Step-by-step redesign of a three-helix minibinder against a Streptomyces F5/8 type C domain

The target is an F5/8 type C domain-containing protein from Streptomyces, and the sequence used may be one domain of it. The binder is a 72-residue minibinder. Both the structures and the outcomes below come from computer prediction, not measurement, and real binding may differ.

Target sequence: MRRSVYNMLVAKPTIAPALIASTTSGAAVDRLVDGDAARSAMILIHAGTVTDGTHTIEVQDSPNGSDWTAVAAEFLQGSEPAITSSNDAQVHEIGYTGHQRYLRVVSTVSGSPATGGVYGATVLLGYGRKMPPSRA
Starting binder sequence: SAMDFQKLLDDAMEIMGDYVEENGLDVEDEEDAKELKKAAMKKLKKKGYKKKMYEPIIDALIGFMAFVMHNS

Folding the sequences together gives this model.
């Protein structure tokens, strides 16, 4: 068994880090890499300074990369943050336990910010070992 | 910057994954997780990253790696 789950971790951006002042839909992240589906996924939101606005993070999944649905709370570990100047300058983590092939993050921006916030979103993908990991 | 975050995340994943494999660590074990964190902080500091950037990422990755192992 071979088996280096730790060399099978990859990071794929969904929202490129930028100054964001309006609602932004992230790029689709395919959990299938080189024919192997990721067994685990986590979303990281790296927030720098958020000057104004409320930046509400929603994790979405899709079977096909085109038809997106908000991920139900029972398939998330942690909470989808609403990022403001009060909880900026940190990394927010959301675990994904759902089964869809594609993931993305949408940031819905409210409060008519004059400046916005600096942040990005990345999907971490974990590909499990074959032994003794379960799995078909 | 965007490139700095992505590069740090990639470097951290490689460093921590290699360390766990080389030392046979169990990331669900508290003492092994502490050893992994200490080693990762040292190596990322040596690569020029700042503590306020890499420490939260290391903590998140330990949690993710433990989650991956637990849900196997």
């Amino acid at each position: 068994m071979r088996r280096s789950v730790y060399n099978m971790l990859v990071a794929k951006p969904t929202i490129a880090p930028a100054l964001i002042a309006s609602t932004t839909s992230g790029a689709a992240v395919d959990r299938l890499v080189d024919g192997d589906a990721a067994r685990s996924a986590m979303i990281l939101i790296h927030a720098g300074t958020v000057t104004d606005g409320t930046h509400t993070i929603e994790v979405q999944d899709s079977p096909n990369g085109s038809d997106w649905t908000a991920v139900a709370a029972e398939f998330l570990q942690g909470s989808e943050p609403a990022i403001t100047s009060s909880n900026d300058a940190q990394v927010h983590e959301i675990g994904y336990t759902g089964h869809q092939r594609y993931l993305r993050v949408v940031s819905t921006v409210s409060g008519s910010p004059a400046t916005g916030g600096v942040y990005g979103a990345t999907v971490l993908l974990g590909y499990g070992r074959k032994m003794p990991p379960s799995r078909a | 910057s965007a490139m700095d975050f992505q590069k740090l995340l990639d470097d951290a994943m490689e460093i921590m994954g290699d360390y766990v494999e080389e030392n046979g660590l169990d990331v669900e074990d508290e003492e092994d997780a502490k050893e992994l964190k200490k080693a990762a902080m040292k190596k990322l500091k040596k690569k020029g990253y700042k503590k306020k950037m890499y420490e939260p990422i290391i903590d998140a990755l330990i949690g993710f790696m433990a989650f991956v192992m637990h849900n196997s």

The starting design lay across the target with its first and third helices, while the second made no steady contact. On helix 1, the binder's F5 rested on the target's H46, L9 sat among the target's A11, L44, T122 and L124, and M13 lay against the target's L9, V10 and A11. On helix 3, the binder's F64 filled a largely nonpolar patch formed by the target's L9, S40, A41, M42, L124, L125 and G126. Nearby, F67 touched the target's S40, Q77 and T97. At the start of the chain, A2 met the target's P17. Each step below edited the incumbent, the best design so far, and an edited design took its place only if its predicted binding was better.

The first step joined F5L + F64H, both on the binder's contact helices. The pair is predicted to weaken binding, so the incumbent stayed. F5 had rested on the target's H46 and F64 in the nonpolar patch; neither new side chain could be placed reliably. Histidine is more polar than phenylalanine, which may suit that patch poorly, but the two edits were not separated.

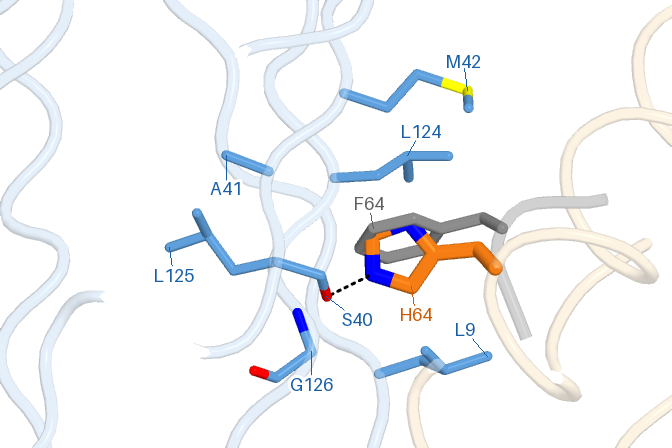
Close-up of F64H, with the old side chain in gray, the new one in orange and the target's L9, S40, A41, M42, L124, L125 and G126 in blue. Only one of the repeated predictions is pictured each time, with dashes for its possible hydrogen bonds; the text goes by what most predictions agree on, which may be fewer bonds.

The next step, F64Y + S72N, returned to the helix 3 patch and also changed the binder's last residue. It too is predicted to weaken binding, and was not carried forward. F64 had broad contact with the patch, whereas S72 only grazed the target's R39. The model settled on no dependable position for either replacement. Tyrosine keeps the ring but adds a polar hydroxyl, a possible cost here, though S72N may have contributed.

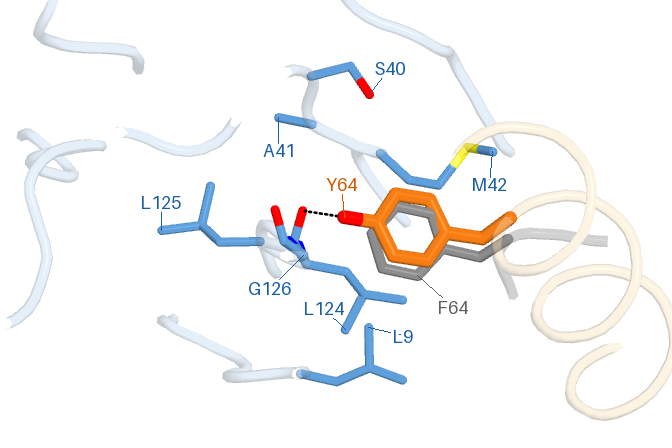
Close-up of F64Y with the target's L9, S40, A41, M42, L124, L125 and G126.

F67Y came alone, one helical turn from F64. It is predicted to strengthen binding and became the new incumbent. Y67 kept its contact with the target's S40 but lost those with Q77 and T97, so the local contacts do not explain the gain. The binder shifted, however, and its S72 now touched the target's G128 and hydrogen-bonded to the backbone of R129, which may have helped.

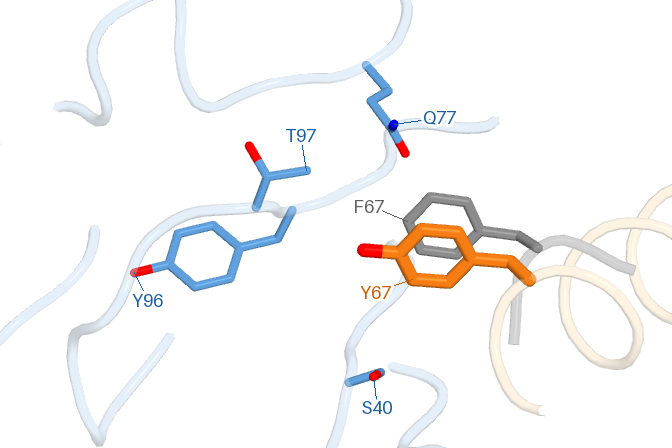
Close-up of F67Y with the target's S40, Q77, Y96 and T97.

F5S then replaced an aromatic side chain on helix 1 with a small polar one. The edit is predicted to weaken binding, and the incumbent remained. S5 still touched the target's H46 and gained a hydrogen bond to it, but S72 lost its contacts with G128 and R129. The hydrogen bond evidently did not make up for the losses, perhaps because serine offers far less surface than phenylalanine.

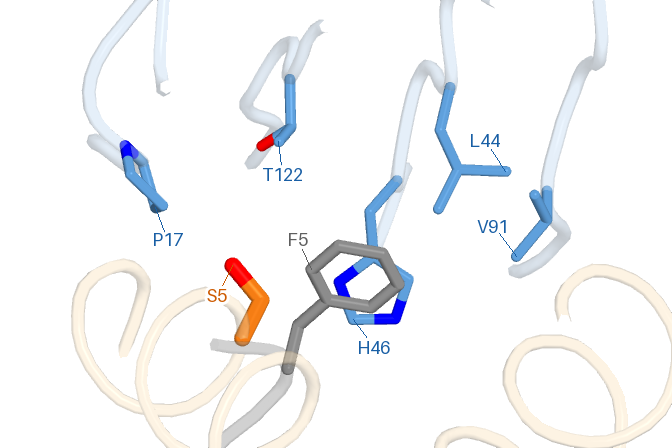
Close-up of F5S with the target's P17, L44, H46, V91 and T122.

At the same position, F5K substituted a long, positively charged side chain. This is predicted to weaken binding greatly, and the edit was dropped. Where F5 had rested on the target's H46, K5 had no reliable placement. A likely reason is that lysine's charge is a poor substitute for a nonpolar ring.

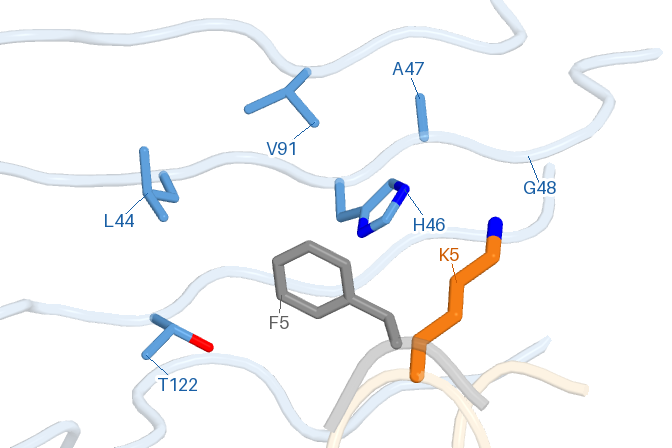
Close-up of F5K with the target's L44, H46, A47, G48, V91 and T122.

M13Y + Y67F changed a helix 1 contact and restored the original phenylalanine on helix 3. Together they are predicted to weaken binding by a large margin, so neither was kept. M13 had sat against the target's L9 and A11, and Y67 against S40; the model gave neither new side chain a trustworthy position. Tyrosine's rigid ring may fit less easily than flexible methionine, but the pairing leaves the cause open.

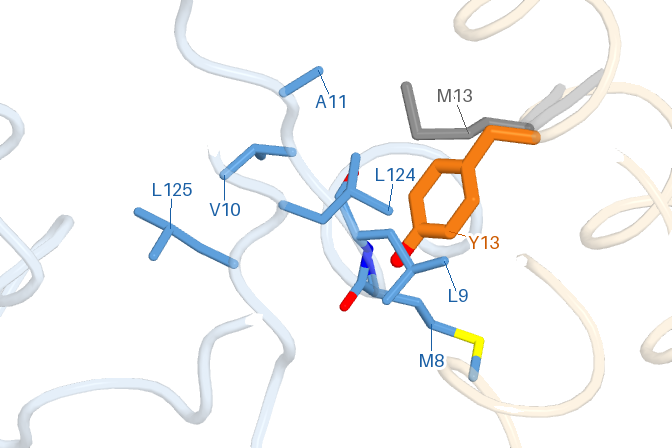
Close-up of M13Y, laid onto the earlier design's pose, with the target's M8, L9, V10, A11, L124 and L125.

M3L exchanged one nonpolar side chain for another near the start of the binder. It is predicted to leave binding about the same, and the incumbent was retained. Both M3 and L3 made only slight contact with the target's P17. The binder shifted and S72 lost its hydrogen bond to the backbone of R129, with little apparent effect overall.

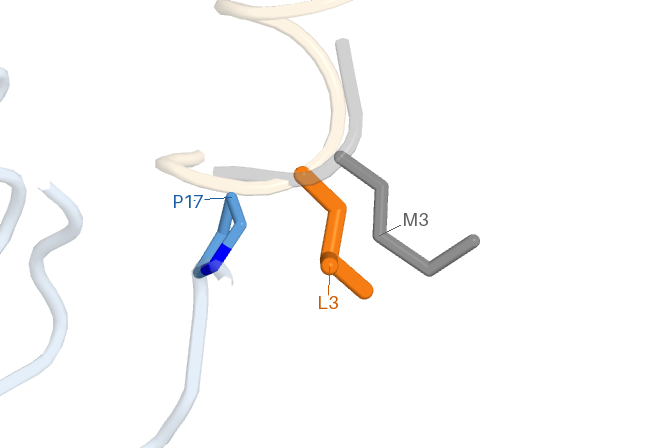
Close-up of M3L with the target's P17.

Q6L turned a polar position on helix 1 nonpolar. The edit is predicted to strengthen binding, and the design carrying it became the incumbent. Q6 had only brushed the target's P17 and T122, while L6 settled against P13 and P17. Leucine's nonpolar side chain probably suits these prolines better, and the gain came despite S72 losing contact with R129.

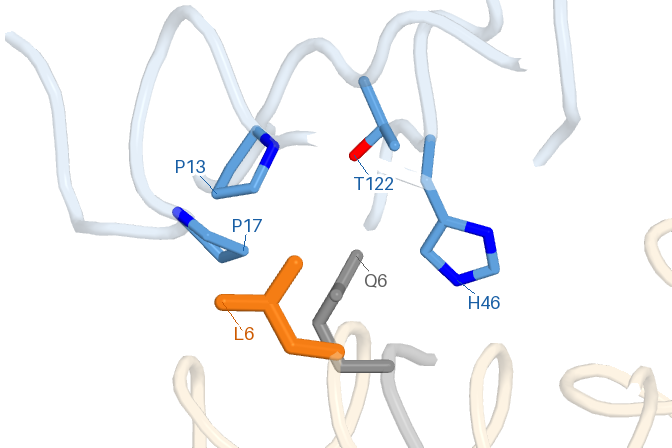
Close-up of Q6L with the target's P13, P17, H46 and T122.

L9Q + G63R added a polar side chain on helix 1 and a positive charge on helix 3. The pair is predicted to strengthen binding, and both edits were carried forward. L9 had touched the target's A11, T122 and L124; Q9 instead hydrogen-bonded to H46 and T122. G63 had made no steady contact, but R63 formed a salt bridge with the target's E93. These opposite charges offer a plausible reason for the gain, though the share due to each edit is unknown.

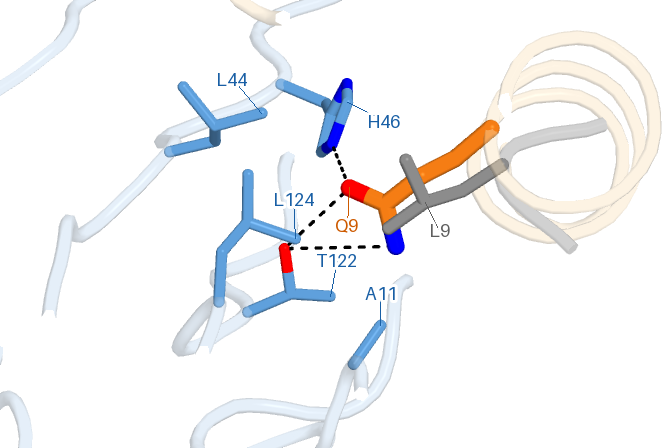
Close-up of L9Q with the target's A11, L44, H46, T122 and L124.

A2V + Y67M + S72Q altered both ends of the binder and helix 3. The combination is predicted to strengthen binding, making this design the incumbent. A2 had met the target's P17, whereas V2 reached H46, A47, G48 and V118. Q72 kept contact with G128 and R129 and hydrogen-bonded to the backbone of R129. M67 made only light contacts, but M3 gained A18 and V118, and N71 gained a hydrogen bond to S40. Valine's larger nonpolar surface may have contributed, although no single edit can be credited.

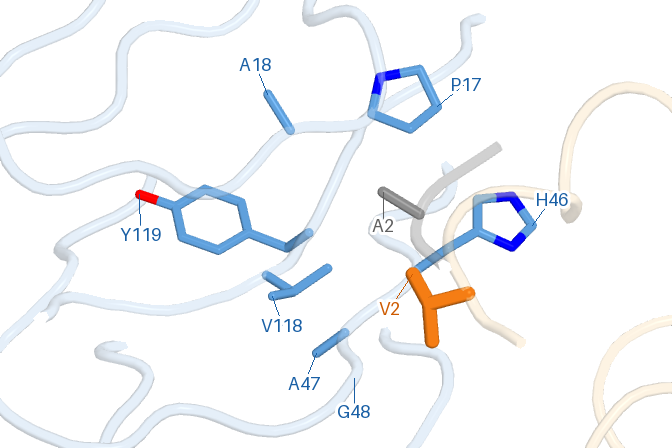
Close-up of A2V with the target's P17, A18, H46, A47, G48, V118 and Y119.

F5Q + E21D + E31K placed three edits on the first two helices. They are predicted to weaken binding, and none was retained. By now F5 touched the target's P17, H46, G120 and T122. Q5 kept only H46, with hydrogen bonds to it and to the backbone of A47. E21 had touched S4, but D21 only skimmed R3; position 31 made no steady contact either way. M3 also lost A18 and V118. Losing the ring's nonpolar contacts may have outweighed the new hydrogen bonds.

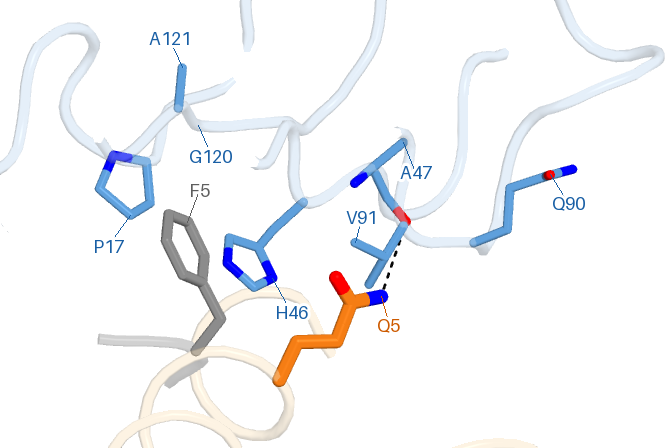
Close-up of F5Q with the target's P17, H46, A47, Q90, V91, G120 and A121.

Q9E + A60G + N71E changed three contact positions. The set is predicted to weaken binding greatly, and the incumbent stood. Q9 had hydrogen-bonded to the target's H46 and T122, A60 had touched L44, and N71 had hydrogen-bonded to S40. No replacement was placed reliably. The two added negative charges may have disturbed these polar contacts, but the edits cannot be told apart.

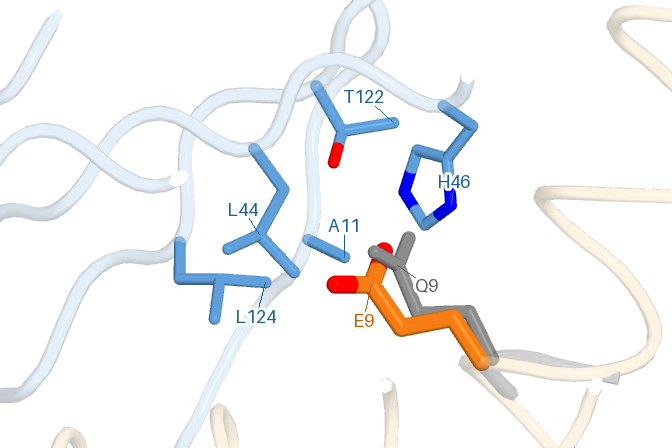
Close-up of Q9E, laid onto the earlier design's pose, with the target's A11, L44, H46, T122 and L124.

V20I + D26T + F64V paired two positions lacking steady target contact with the central phenylalanine. The result is predicted to be much weaker binding, so the edits were set aside. V64 held on to the target's L9, M42 and L124 but lost S40, A41, L125 and G126. V2 also lost H46 and A47, and M3 lost V118. Valine is probably too small to cover the patch as phenylalanine did.

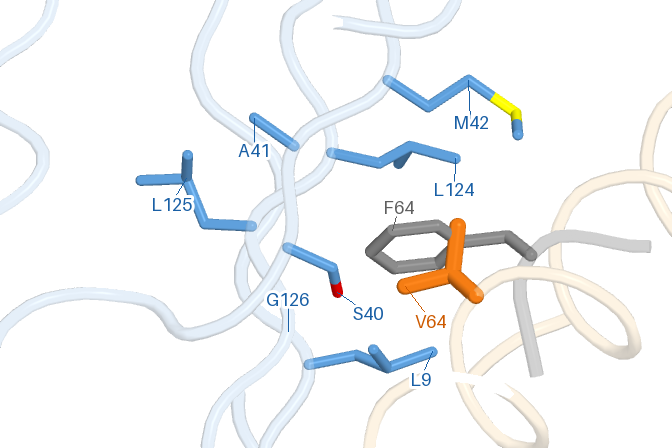
Close-up of F64V with the target's L9, S40, A41, M42, L124, L125 and G126.

F5Q + E21D repeated two earlier edits without E31K. The pair is predicted to weaken binding by a wide margin, and the incumbent was unchanged. F5's contacts with the target's P17, H46, G120 and T122, and E21's with S4, had no dependable replacement. Why this came out worse than the version with K31 is not clear from the contacts, since position 31 did not touch the target.

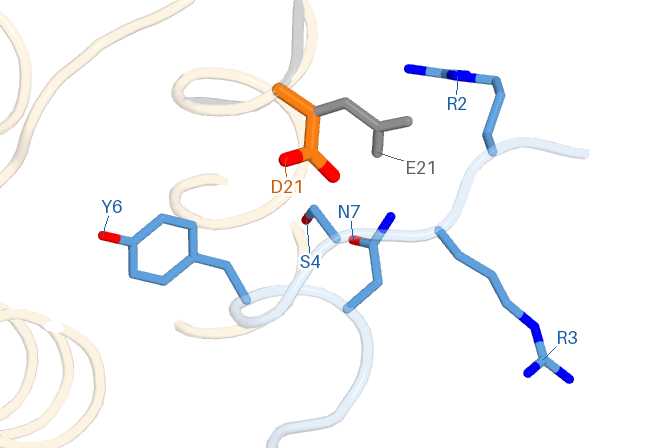
Close-up of E21D, laid onto the earlier design's pose, with the target's R2, R3, S4, Y6 and N7.

D10E + Q72S lengthened one acidic side chain and shortened the one at the binder's end. Together they are predicted to weaken binding, and neither was adopted. Position 10 made only slight contact before and after. S72 just grazed the target's G128 and R129, without Q72's hydrogen bond to the backbone of R129, and V2 lost H46, A47 and G48. Serine's shorter reach may be part of the reason.

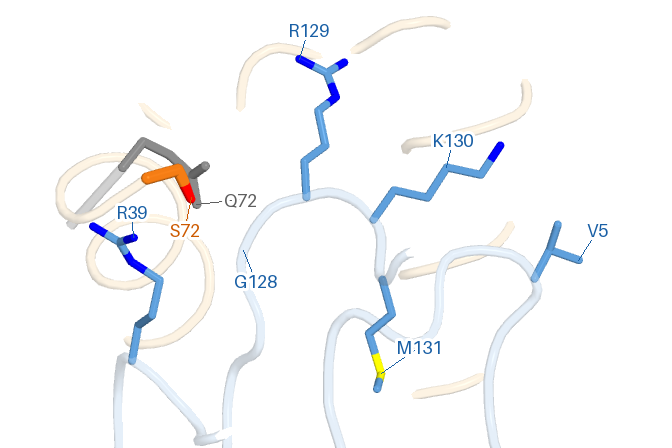
Close-up of Q72S with the target's V5, R39, G128, R129, K130 and M131.

V2Y + M3Y + P56L put two large aromatic residues near the start of the binder and changed a helix 3 contact. The trio is predicted to weaken binding greatly, so the incumbent was kept. Y2 retained only the target's V118, and Y3 lost P17, A18 and V118. L56 kept V91 and added Q90, while F5 lost G120. The tyrosines may be too bulky for the places held by valine and methionine.

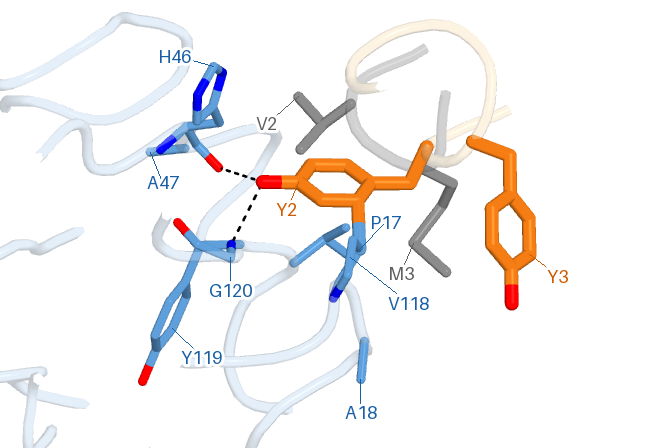
Close-up of V2Y and M3Y with the target's P17, A18, H46, A47, V118, Y119 and G120.

The overall best was therefore the design formed by A2V + Y67M + S72Q. Relative to the start it carries A2V, Q6L, L9Q, G63R, F67M and S72Q, and it is predicted to bind far more strongly.

Final binder sequence: SVMDFLKLQDDAMEIMGDYVEENGLDVEDEEDAKELKKAAMKKLKKKGYKKKMYEPIIDALIRFMAMVMHNQ

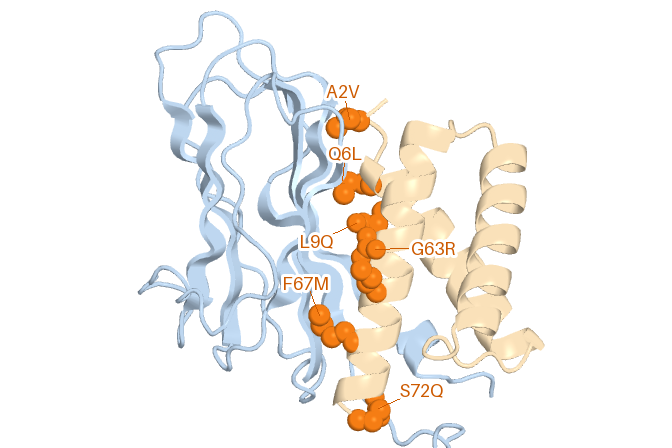
The whole final complex, with the target in pale blue, the binder in pale orange and the side chains that differ from the start as orange spheres.

What this target wants, as far as the predictions show, is a nonpolar core with polar contacts placed around it. They favor phenylalanine at binder positions 5 and 64. Serine and lysine each did worse alone at 5; the replacements at 64 also did worse, but always alongside other edits. Leucine at 6 suits the target's P13 and P17, a gain seen in isolation. Valine at 2 and methionine at 3 and 13 appear to fit their nonpolar surroundings, while tyrosine at any of the three came only in weaker combinations. Around this core, the predictions favor glutamine at 9 near H46 and T122, arginine at 63 opposite E93, asparagine at 71 near S40 and glutamine at 72 near R129, though none of these was tested alone. Position 67 is less settled: tyrosine improved on phenylalanine, and methionine then arrived within a better combination. The main things to avoid are losing the ring at 5, shrinking or adding polarity to the side chain at 64, and crowding the start of the chain with large aromatics.